# Edit by edit: a minibinder against 4a-hydroxytetrahydrobiopterin dehydratase

The target is 4a-hydroxytetrahydrobiopterin dehydratase from *Serpula lacrymans*, and the binder is a 73-residue minibinder.

Target sequence: MPVRPLPTLPSRPGFPIPHLNVDDVDNYVIPLLSRNWRISRAFVSKTRYNLSLSQRFDFDKYSNLMEFLNKLATLSKAERHHPRMIIDKSTVELFLHTHSAYRVRNSDEKPIFHIQQPGVTLCDVRYAIFVDQLFSNEFESMGCGVRYVPKAQGILQELSLREARKRFGEYRPTLKTL

Starting design, the first current lead: DDYYNEETTFSILLKKSGETVKLSYKEFLKFIKILYKNELGLELTEKQAKKAMDDYYDLVNDDNVIKVLKELQ

Modelled complex:
Amino acid sequence: MPVRPLPTLPSRPGFPIPHLNVDDVDNYVIPLLSRNWRISRAFVSKTRYNLSLSQRFDFDKYSNLMEFLNKLATLSKAERHHPRMIIDKSTVELFLHTHSAYRVRNSDEKPIFHIQQPGVTLCDVRYAIFVDQLFSNEFESMGCGVRYVPKAQGILQELSLREARKRFGEYRPTLKTL
Amino acid sequence: DDYYNEETTFSILLKKSGETVKLSYKEFLKFIKILYKNELGLELTEKQAKKAMDDYYDLVNDDNVIKVLKELQ
Repeated sequence: MPVRPLPTLPSRPGFPIPHLNVDDVDNYVIPLLSRNWRISRAFVSKTRYNLSLSQRFDFDKYSNLMEFLNKLATLSKAERHHPRMIIDKSTVELFLHTHSAYRVRNSDEKPIFHIQQPGVTLCDVRYAIFVDQLFSNEFESMGCGVRYVPKAQGILQELSLREARKRFGEYRPTLKTL
Repeated sequence: DDYYNEETTFSILLKKSGETVKLSYKEFLKFIKILYKNELGLELTEKQAKKAMDDYYDLVNDDNVIKVLKELQ
């Protein structure tokens, strides 16, 4: 499977932090998917979920996992952004989302609707790019770990480009309200 | 299918009054059902109300939102 180069690091978004849009899918999400990142469902209930950006790394030794996690701790402090981590033996699965993500609907002469829902933002993309660089340069290149394809629960692996665009690129209100 | 869920909250700023009203996801579903009944005479099922979360913005103005909010209480 061909691996695309990492995208150019996006600028840190300002507050309020918007969900990814359609252009962000093309510029950032698709390259990350080619590098085994996935759009995951973080279930809130049995039938409802928030989206997250996820990746799993399998290390040959527990000590290599611990070194990676220590470097992630430094990165998380620098980015002021913290993944959810599931650690099992010598593996770690990261889940990235922004709890305070927003969408705004605003048009002249209409009420303003602010919609807060956890989701994937450029903060998550930035973190993923840094993690991908760290893993690629300092662990994968040394044969210390591999990228794991998520289990065949399939639905996250089956997102088409069209489905990814729909899930991230729904309505964007006008930019008149700053 | 459902992008919005129980963790979604909606804040509505009414431009005429400057008033802000916050609604939970469940309250917003009720808001949508009342809005469509008032403006279009439609009795939406829950599934239809969830789908209408994509389209409701075309129907809203300060006056009809105020009316729905009063009925929601």

Every structure and every outcome described here is computed; none has been measured.

## 1. Y4Q/N5V

With Y4Q/N5V, the binder is expected to bind far less tightly than the starting design, which remains the current lead. Both residues sit in the binder's first loop. Y4 packs against the target's I115, while N5 packs on V44 and R48 and hydrogen-bonds to N50. The model finds no reliable placement for either new side chain. Valine cannot make a side-chain hydrogen bond, so losing the N50 contact may contribute, but the two edits are not separated.

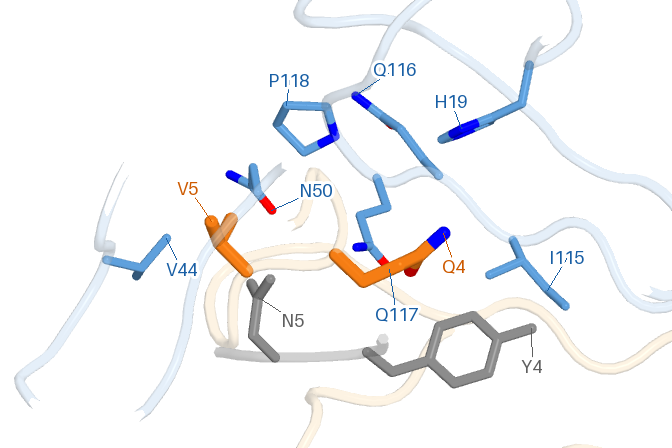
Y4Q/N5V laid onto the earlier design's pose, near the target's V44, N50 and I115, with the old side chains in gray, the new ones in orange and the target's residues in blue. Dashes in these pictures mark polar contacts in a single prediction; the discussion ignores those that don't recur across predictions.

## 2. L14F

The L14F variant — no real gain or loss predicted; the current lead stays. L14 lies on strand 1 and packs against the target's P111, and F14 does the same. Elsewhere, D62 gains packing on P111, but D2 loses its salt bridge with R48, E7 its packing on P118 and K15 its packing on K110. Leucine and phenylalanine are both greasy, which probably explains why P111 accepts either.

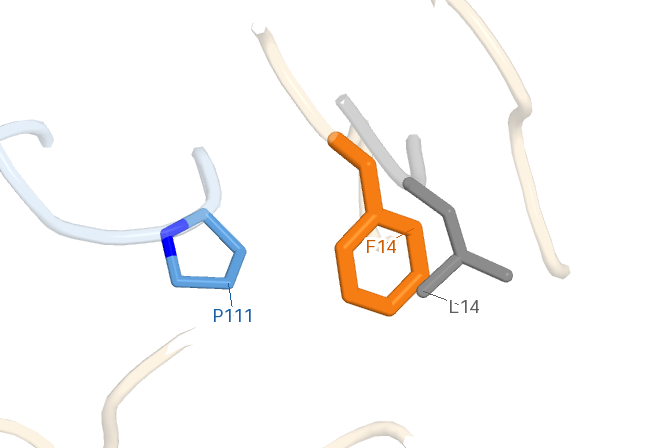
L14F beside the target's P111.

## 3. E6A/D54E

For the E6A/D54E variant, binding to the target probably deteriorates, and the current lead is kept. E6, in the first loop, only grazes the target's R48, and A6 does no more. D54, on helix 2, sits near E170, a like charge; the longer E54 instead forms a salt bridge with R172. That new bridge does not rescue the variant. One possible reason is that alanine removes a negative charge near the positive R48, though the pair cannot tell us which edit does the harm.

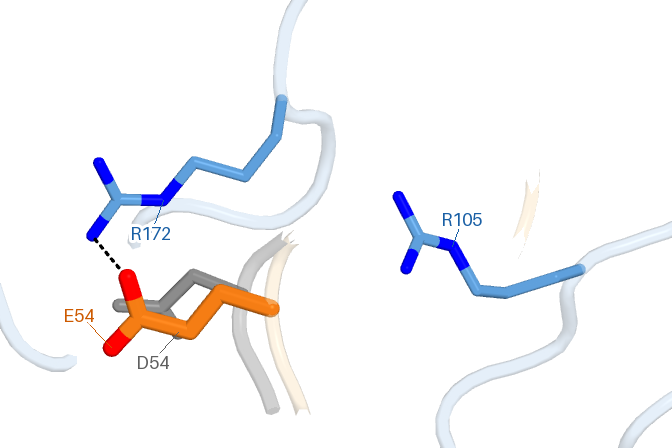
D54E, with the target's R105 and R172.

## 4. F28Y

Scored F28Y. Predicted verdict: a large loss, so F28 stays in the current lead. This residue is on helix 1, where its ring packs against the target's F113. The change adds only a hydroxyl group, yet the model no longer places the side chain with confidence. A likely reason is that the polar hydroxyl is poorly suited to a greasy contact between two phenylalanines.

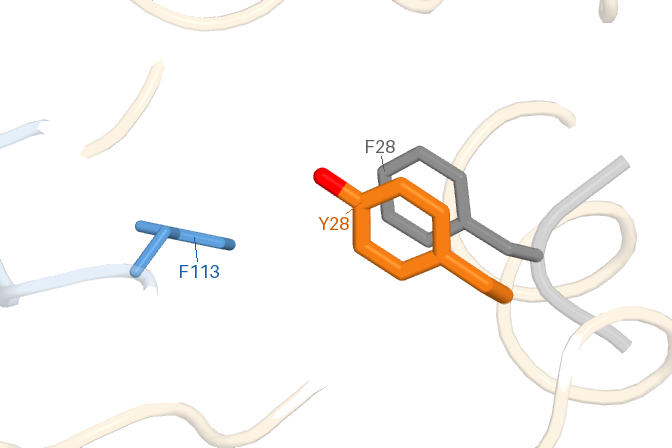
F28Y facing the target's F113.

## 5. Y4L/Y56W

With Y4L/Y56W, the binder is expected to bind less tightly, and neither edit is carried forward. In the current lead, Y4 packs on the target's I115 from the first loop, and Y56 packs on F113 from helix 2. Neither replacement settles into a dependable position. Leucine and tryptophan are both greasy, so greasiness alone is apparently not enough here. Which edit costs more remains open.

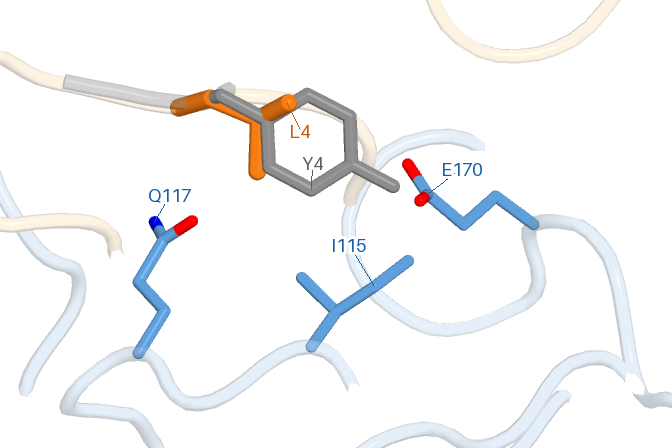
Y4L laid onto the earlier design's pose, near the target's I115, Q117 and E170.

## 6. N5Y/L59I

The N5Y/L59I variant — dropped; it is predicted to bind the target far worse than the current lead. N5 has its packing on V44 and R48 and its hydrogen bond to N50 to lose. L59, on helix 2, hardly meets the target at all, just brushing K110. The model is unsure where either new side chain goes. Tyrosine is much larger than asparagine, so it may not fit the same space, but L59I could also play a part.

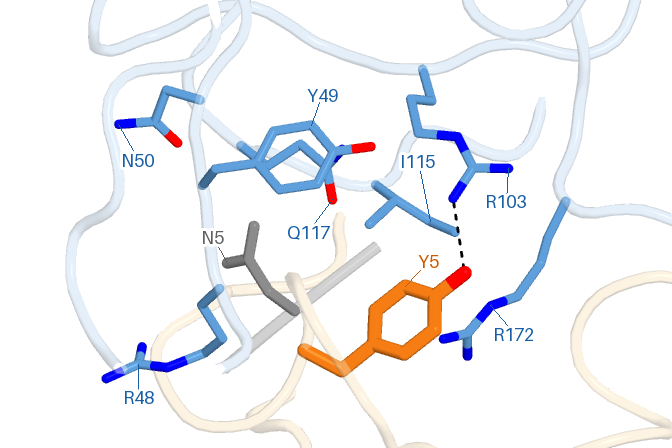
N5Y, with the target's R48, N50 and I115 among the residues drawn.

## 7. K15I/F28W

For the K15I/F28W variant, binding to the target probably deteriorates sharply; the current lead stands. K15, in the loop after strand 1, uses its side chain to hydrogen-bond with N106 and with the backbone of S107 and K110, and it also packs on K110 and I112. F28 packs on F113. Neither replacement gets a trustworthy placement. Isoleucine cannot form lysine's hydrogen bonds, which is a plausible part of the loss, but F28W is changed at the same time.

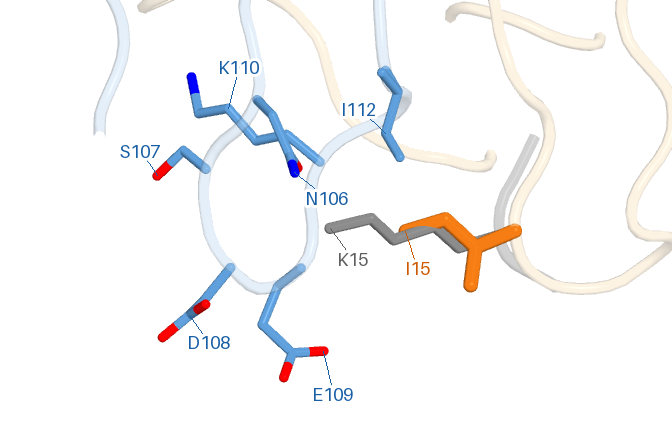
K15I laid onto the earlier design's pose, near the target's N106, S107 and K110.

## 8. Y56I

Scored Y56I. Predicted verdict: a large loss, and Y56 is retained. Here the helix 2 position is tested alone. The tyrosine packs on the target's F113, whereas the isoleucine has no clear position in the model. Isoleucine is greasy but has no aromatic ring, so the ring itself probably matters against F113.

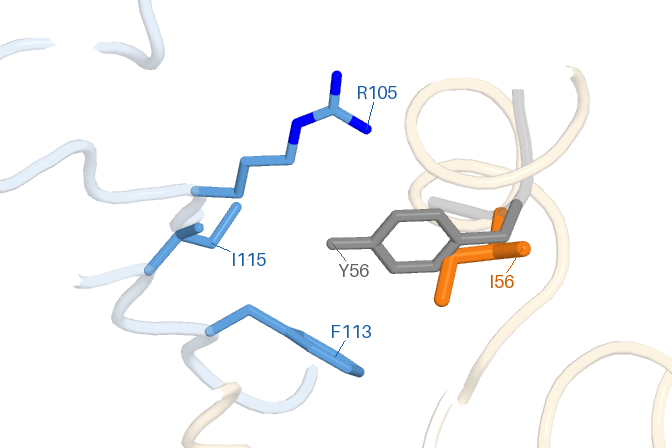
Y56I laid onto the earlier design's pose, near the target's R105, F113 and I115.

## 9. N5D

With N5D, the binder is expected to bind far less tightly, so the current lead is still the starting design. This variant isolates position 5. Asparagine and aspartate are nearly the same size, but aspartate carries a negative charge. Even with the positive R48 close by, the model cannot place D5 confidently, and the contacts with V44, R48 and N50 are no longer assured. The spot seems to suit a small, polar, uncharged side chain.

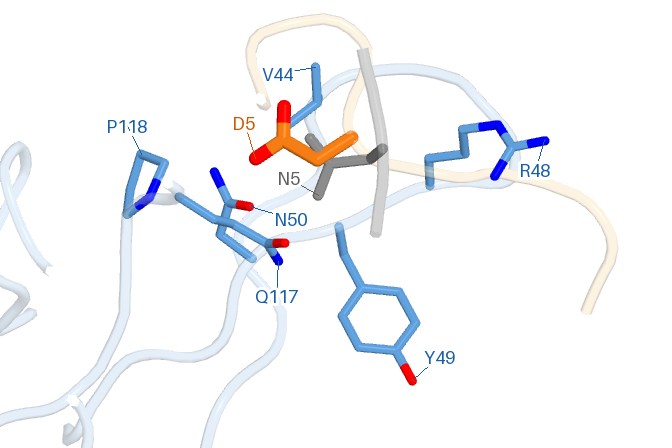
N5D laid onto the earlier design's pose, near the target's V44, R48 and N50.

## 10. E7M/L13E

The E7M/L13E variant — a keeper; it is predicted to bind the target better, and both edits enter the current lead. In the first loop, E7 hydrogen-bonds to N50 and packs on P118; M7 keeps only the packing. On strand 1, E13 preserves L13's backbone pairing with I112 and its packing there, and adds a hydrogen bond to H114. Y3 also gains packing on Y49, while D2 loses its salt bridge with R48, Y4 its packing on I115 and L14 its packing on P111. The polar glutamate may help through H114, but the edits are never tested apart.

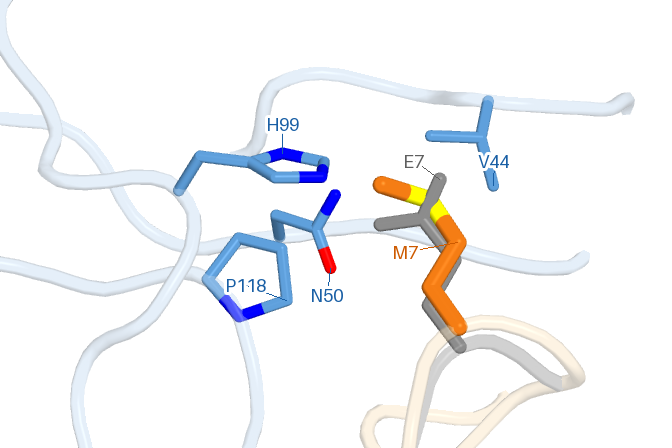
E7M, with the target's V44, N50, H99 and P118.

## 11. K50E

For the K50E variant, binding to the target probably improves by a large margin, and E50 joins M7 and E13 in the current lead. K50, on helix 2, is a positive residue sitting close to the target's positive R48. E50 packs on that same arginine. Swapping repulsion for attraction is the likeliest reason for the gain. The first loop shifts too: Y3 trades Y49 and L51 for F43, V44 and S45, and D2 loses a backbone pairing with T47.

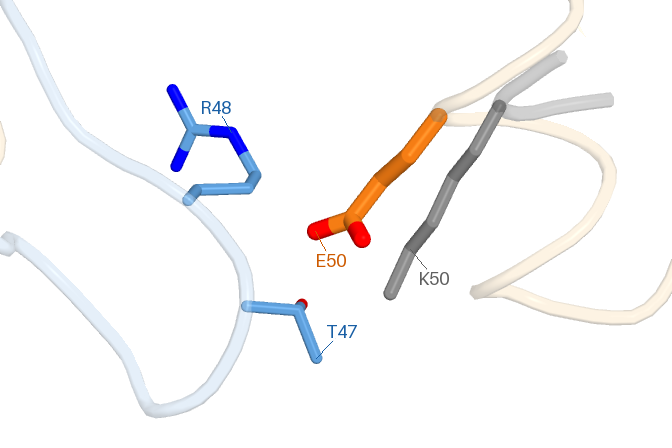
K50E beside the target's T47 and R48.

## 12. D54E

Scored D54E. Predicted verdict: a large loss, so D54 stays. In the current lead, this helix 2 residue only skims the target's R105, and E54 does likewise. The charge is unchanged and the side chain is slightly longer. The contacts offer no explanation for so large a drop.

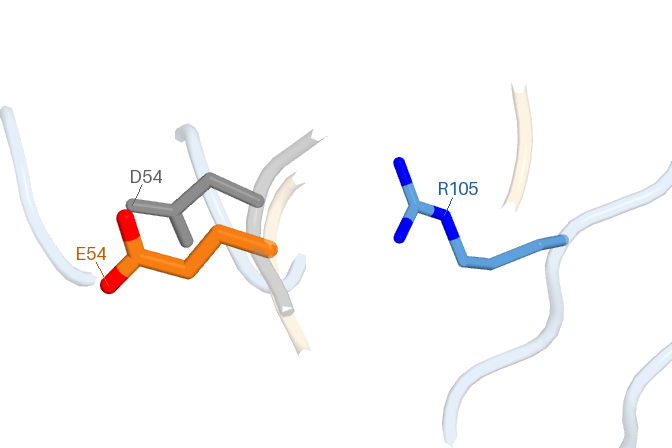
D54E near the target's R105.

## 13. E13D/V60K

With E13D/V60K, the binder is expected to bind far less tightly, and the current lead is unchanged. E13 pairs with I112 through its backbone and hydrogen-bonds to H114. V60, in the loop after helix 2, packs on F113, and its backbone hydrogen-bonds to K110. Neither new side chain is placed with any certainty. Lysine at 60 brings a positive charge near the positive K110, a plausible problem, but the shorter D13 may share the blame.

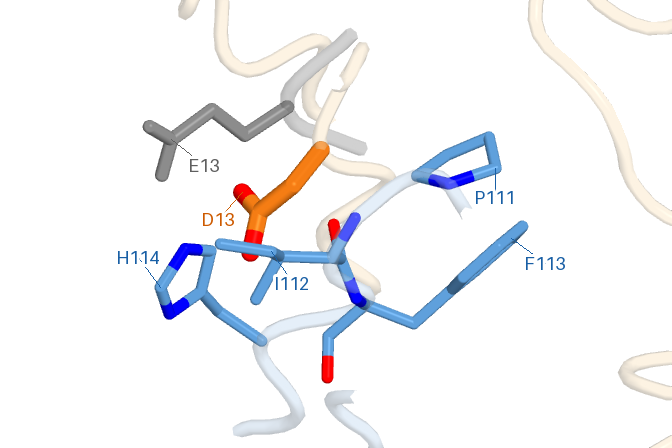
E13D laid onto the earlier design's pose, near the target's I112 and H114.

## 14. E13Q/F28L

The E13Q/F28L variant — dropped; it is predicted to bind the target far worse. Q13 keeps the backbone pairing and packing with I112 but loses the hydrogen bond to H114. L28 merely grazes F113, where the phenylalanine packs. There are new contacts elsewhere: K47 packs on T47, E50 hydrogen-bonds to T47, and the Y57 side chain bonds to R105's backbone. Y56, however, loses its packing on R105. The missing aromatic ring at 28 is a likely contributor, though E13Q is not ruled out.

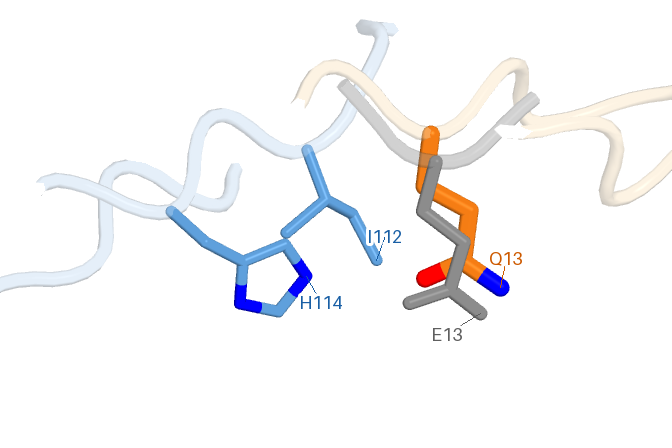
E13Q, with the target's I112 and H114.

## 15. E50Q/Y56E

For the E50Q/Y56E variant, binding to the target probably deteriorates greatly, and both edits are set aside. E50 packs on R48, and Y56 packs on R105 and F113. The model commits to no position for either replacement. Y56E sets a charge against the greasy F113, a probable mismatch, while E50Q removes the negative charge facing R48. Their shares cannot be told apart.

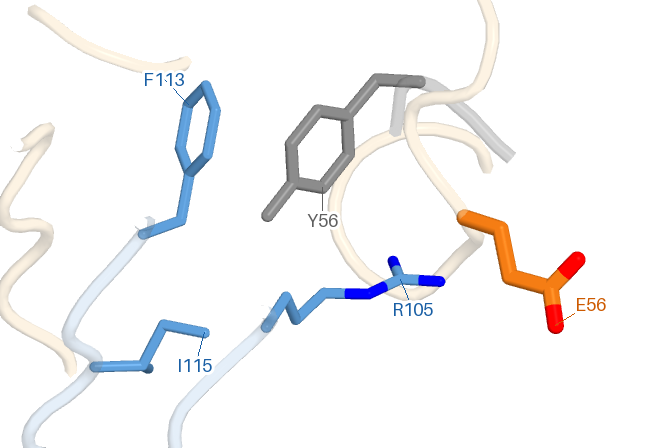
Y56E laid onto the earlier design's pose, near the target's R105, F113 and I115.

## 16. Y4F

Scored Y4F. Predicted verdict: neutral, so the current lead keeps its tyrosine. There, Y4 packs on A42, R84 and H97, hydrogen-bonds to R84 and pairs with F43 through its backbone. F4 keeps the pairing and the packing on A42 and R84, but loses the H97 contact and the R84 hydrogen bond. The hydroxyl therefore appears to add little.

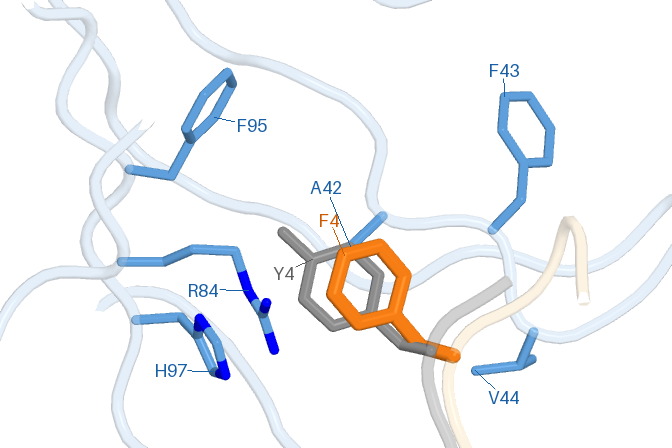
Y4F among the target's A42, F43, R84 and H97.

## 17. N61K/V65Y

With N61K/V65Y, the binder is expected to bind far less tightly than the current lead. N61, in the loop after helix 2, barely reaches P111, and K61 finds no lasting partner. V65, on helix 3, packs on P111, as does Y65. The first loop rearranges: Y4 and N5 gain contacts with V44, but Y3 loses F43, V44 and S45. Losing that packing may explain part of the drop; neither edit can be singled out.

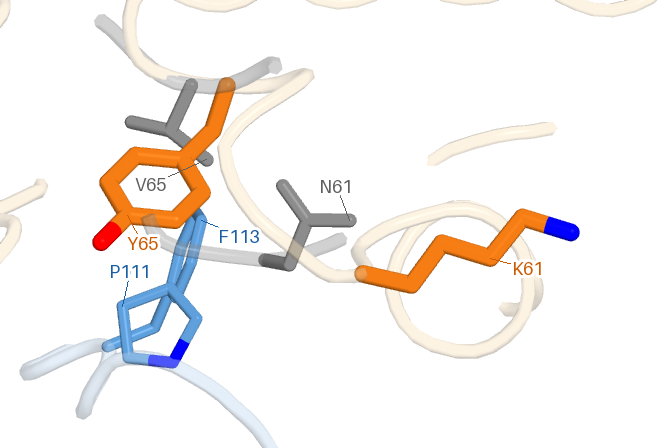
N61K/V65Y, with the target's P111 and F113.

## The final design

The overall best is the starting design plus E7M/L13E and K50E. It is predicted to bind far better than the start, though whether it binds at all is unknown.

Final design: DDYYNEMTTFSIELKKSGETVKLSYKEFLKFIKILYKNELGLELTEKQAEKAMDDYYDLVNDDNVIKVLKELQ

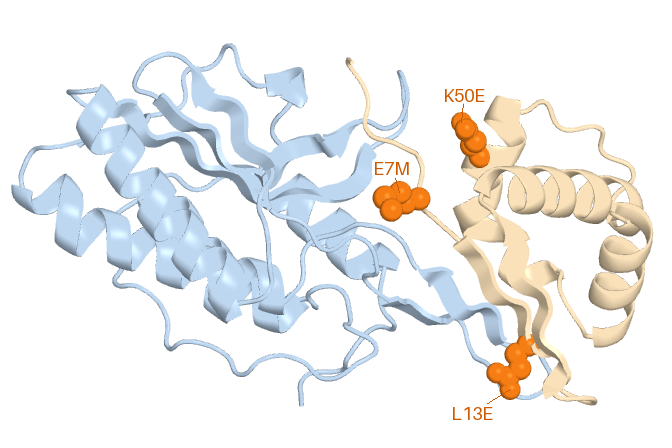
The whole final complex, with the target in pale blue, the binder in pale orange and the side chains that differ from the start as orange spheres.

## What this target wants from a binder

The predictions favor aromatic packing around the target's F113. F28 should stay phenylalanine: tyrosine alone is costly, and tryptophan and leucine fail in pairs. Y56 should stay tyrosine, since isoleucine alone is costly and no paired replacement does well.

Around R48, they favor negative charge. K50E gives the clearest gain, and E6 forms a salt bridge there in the final model. Avoid placing a lysine against this arginine.

Beside N50 and V44, asparagine at position 5 is best left alone: aspartate fails by itself, and valine and tyrosine fail in company. Position 4 tolerates tyrosine or phenylalanine, while position 14 accepts leucine or phenylalanine against P111.

Strand 1 pairs with the target's strand from I112 to Q116. Glutamate at 13 suits that edge, next to H114, but its gain arrives together with M7. Keeping K15 near N106 and V60 near K110 is sensible but less certain, because their replacements are tested only in pairs. D54 should also be kept, even though its contacts do not show why.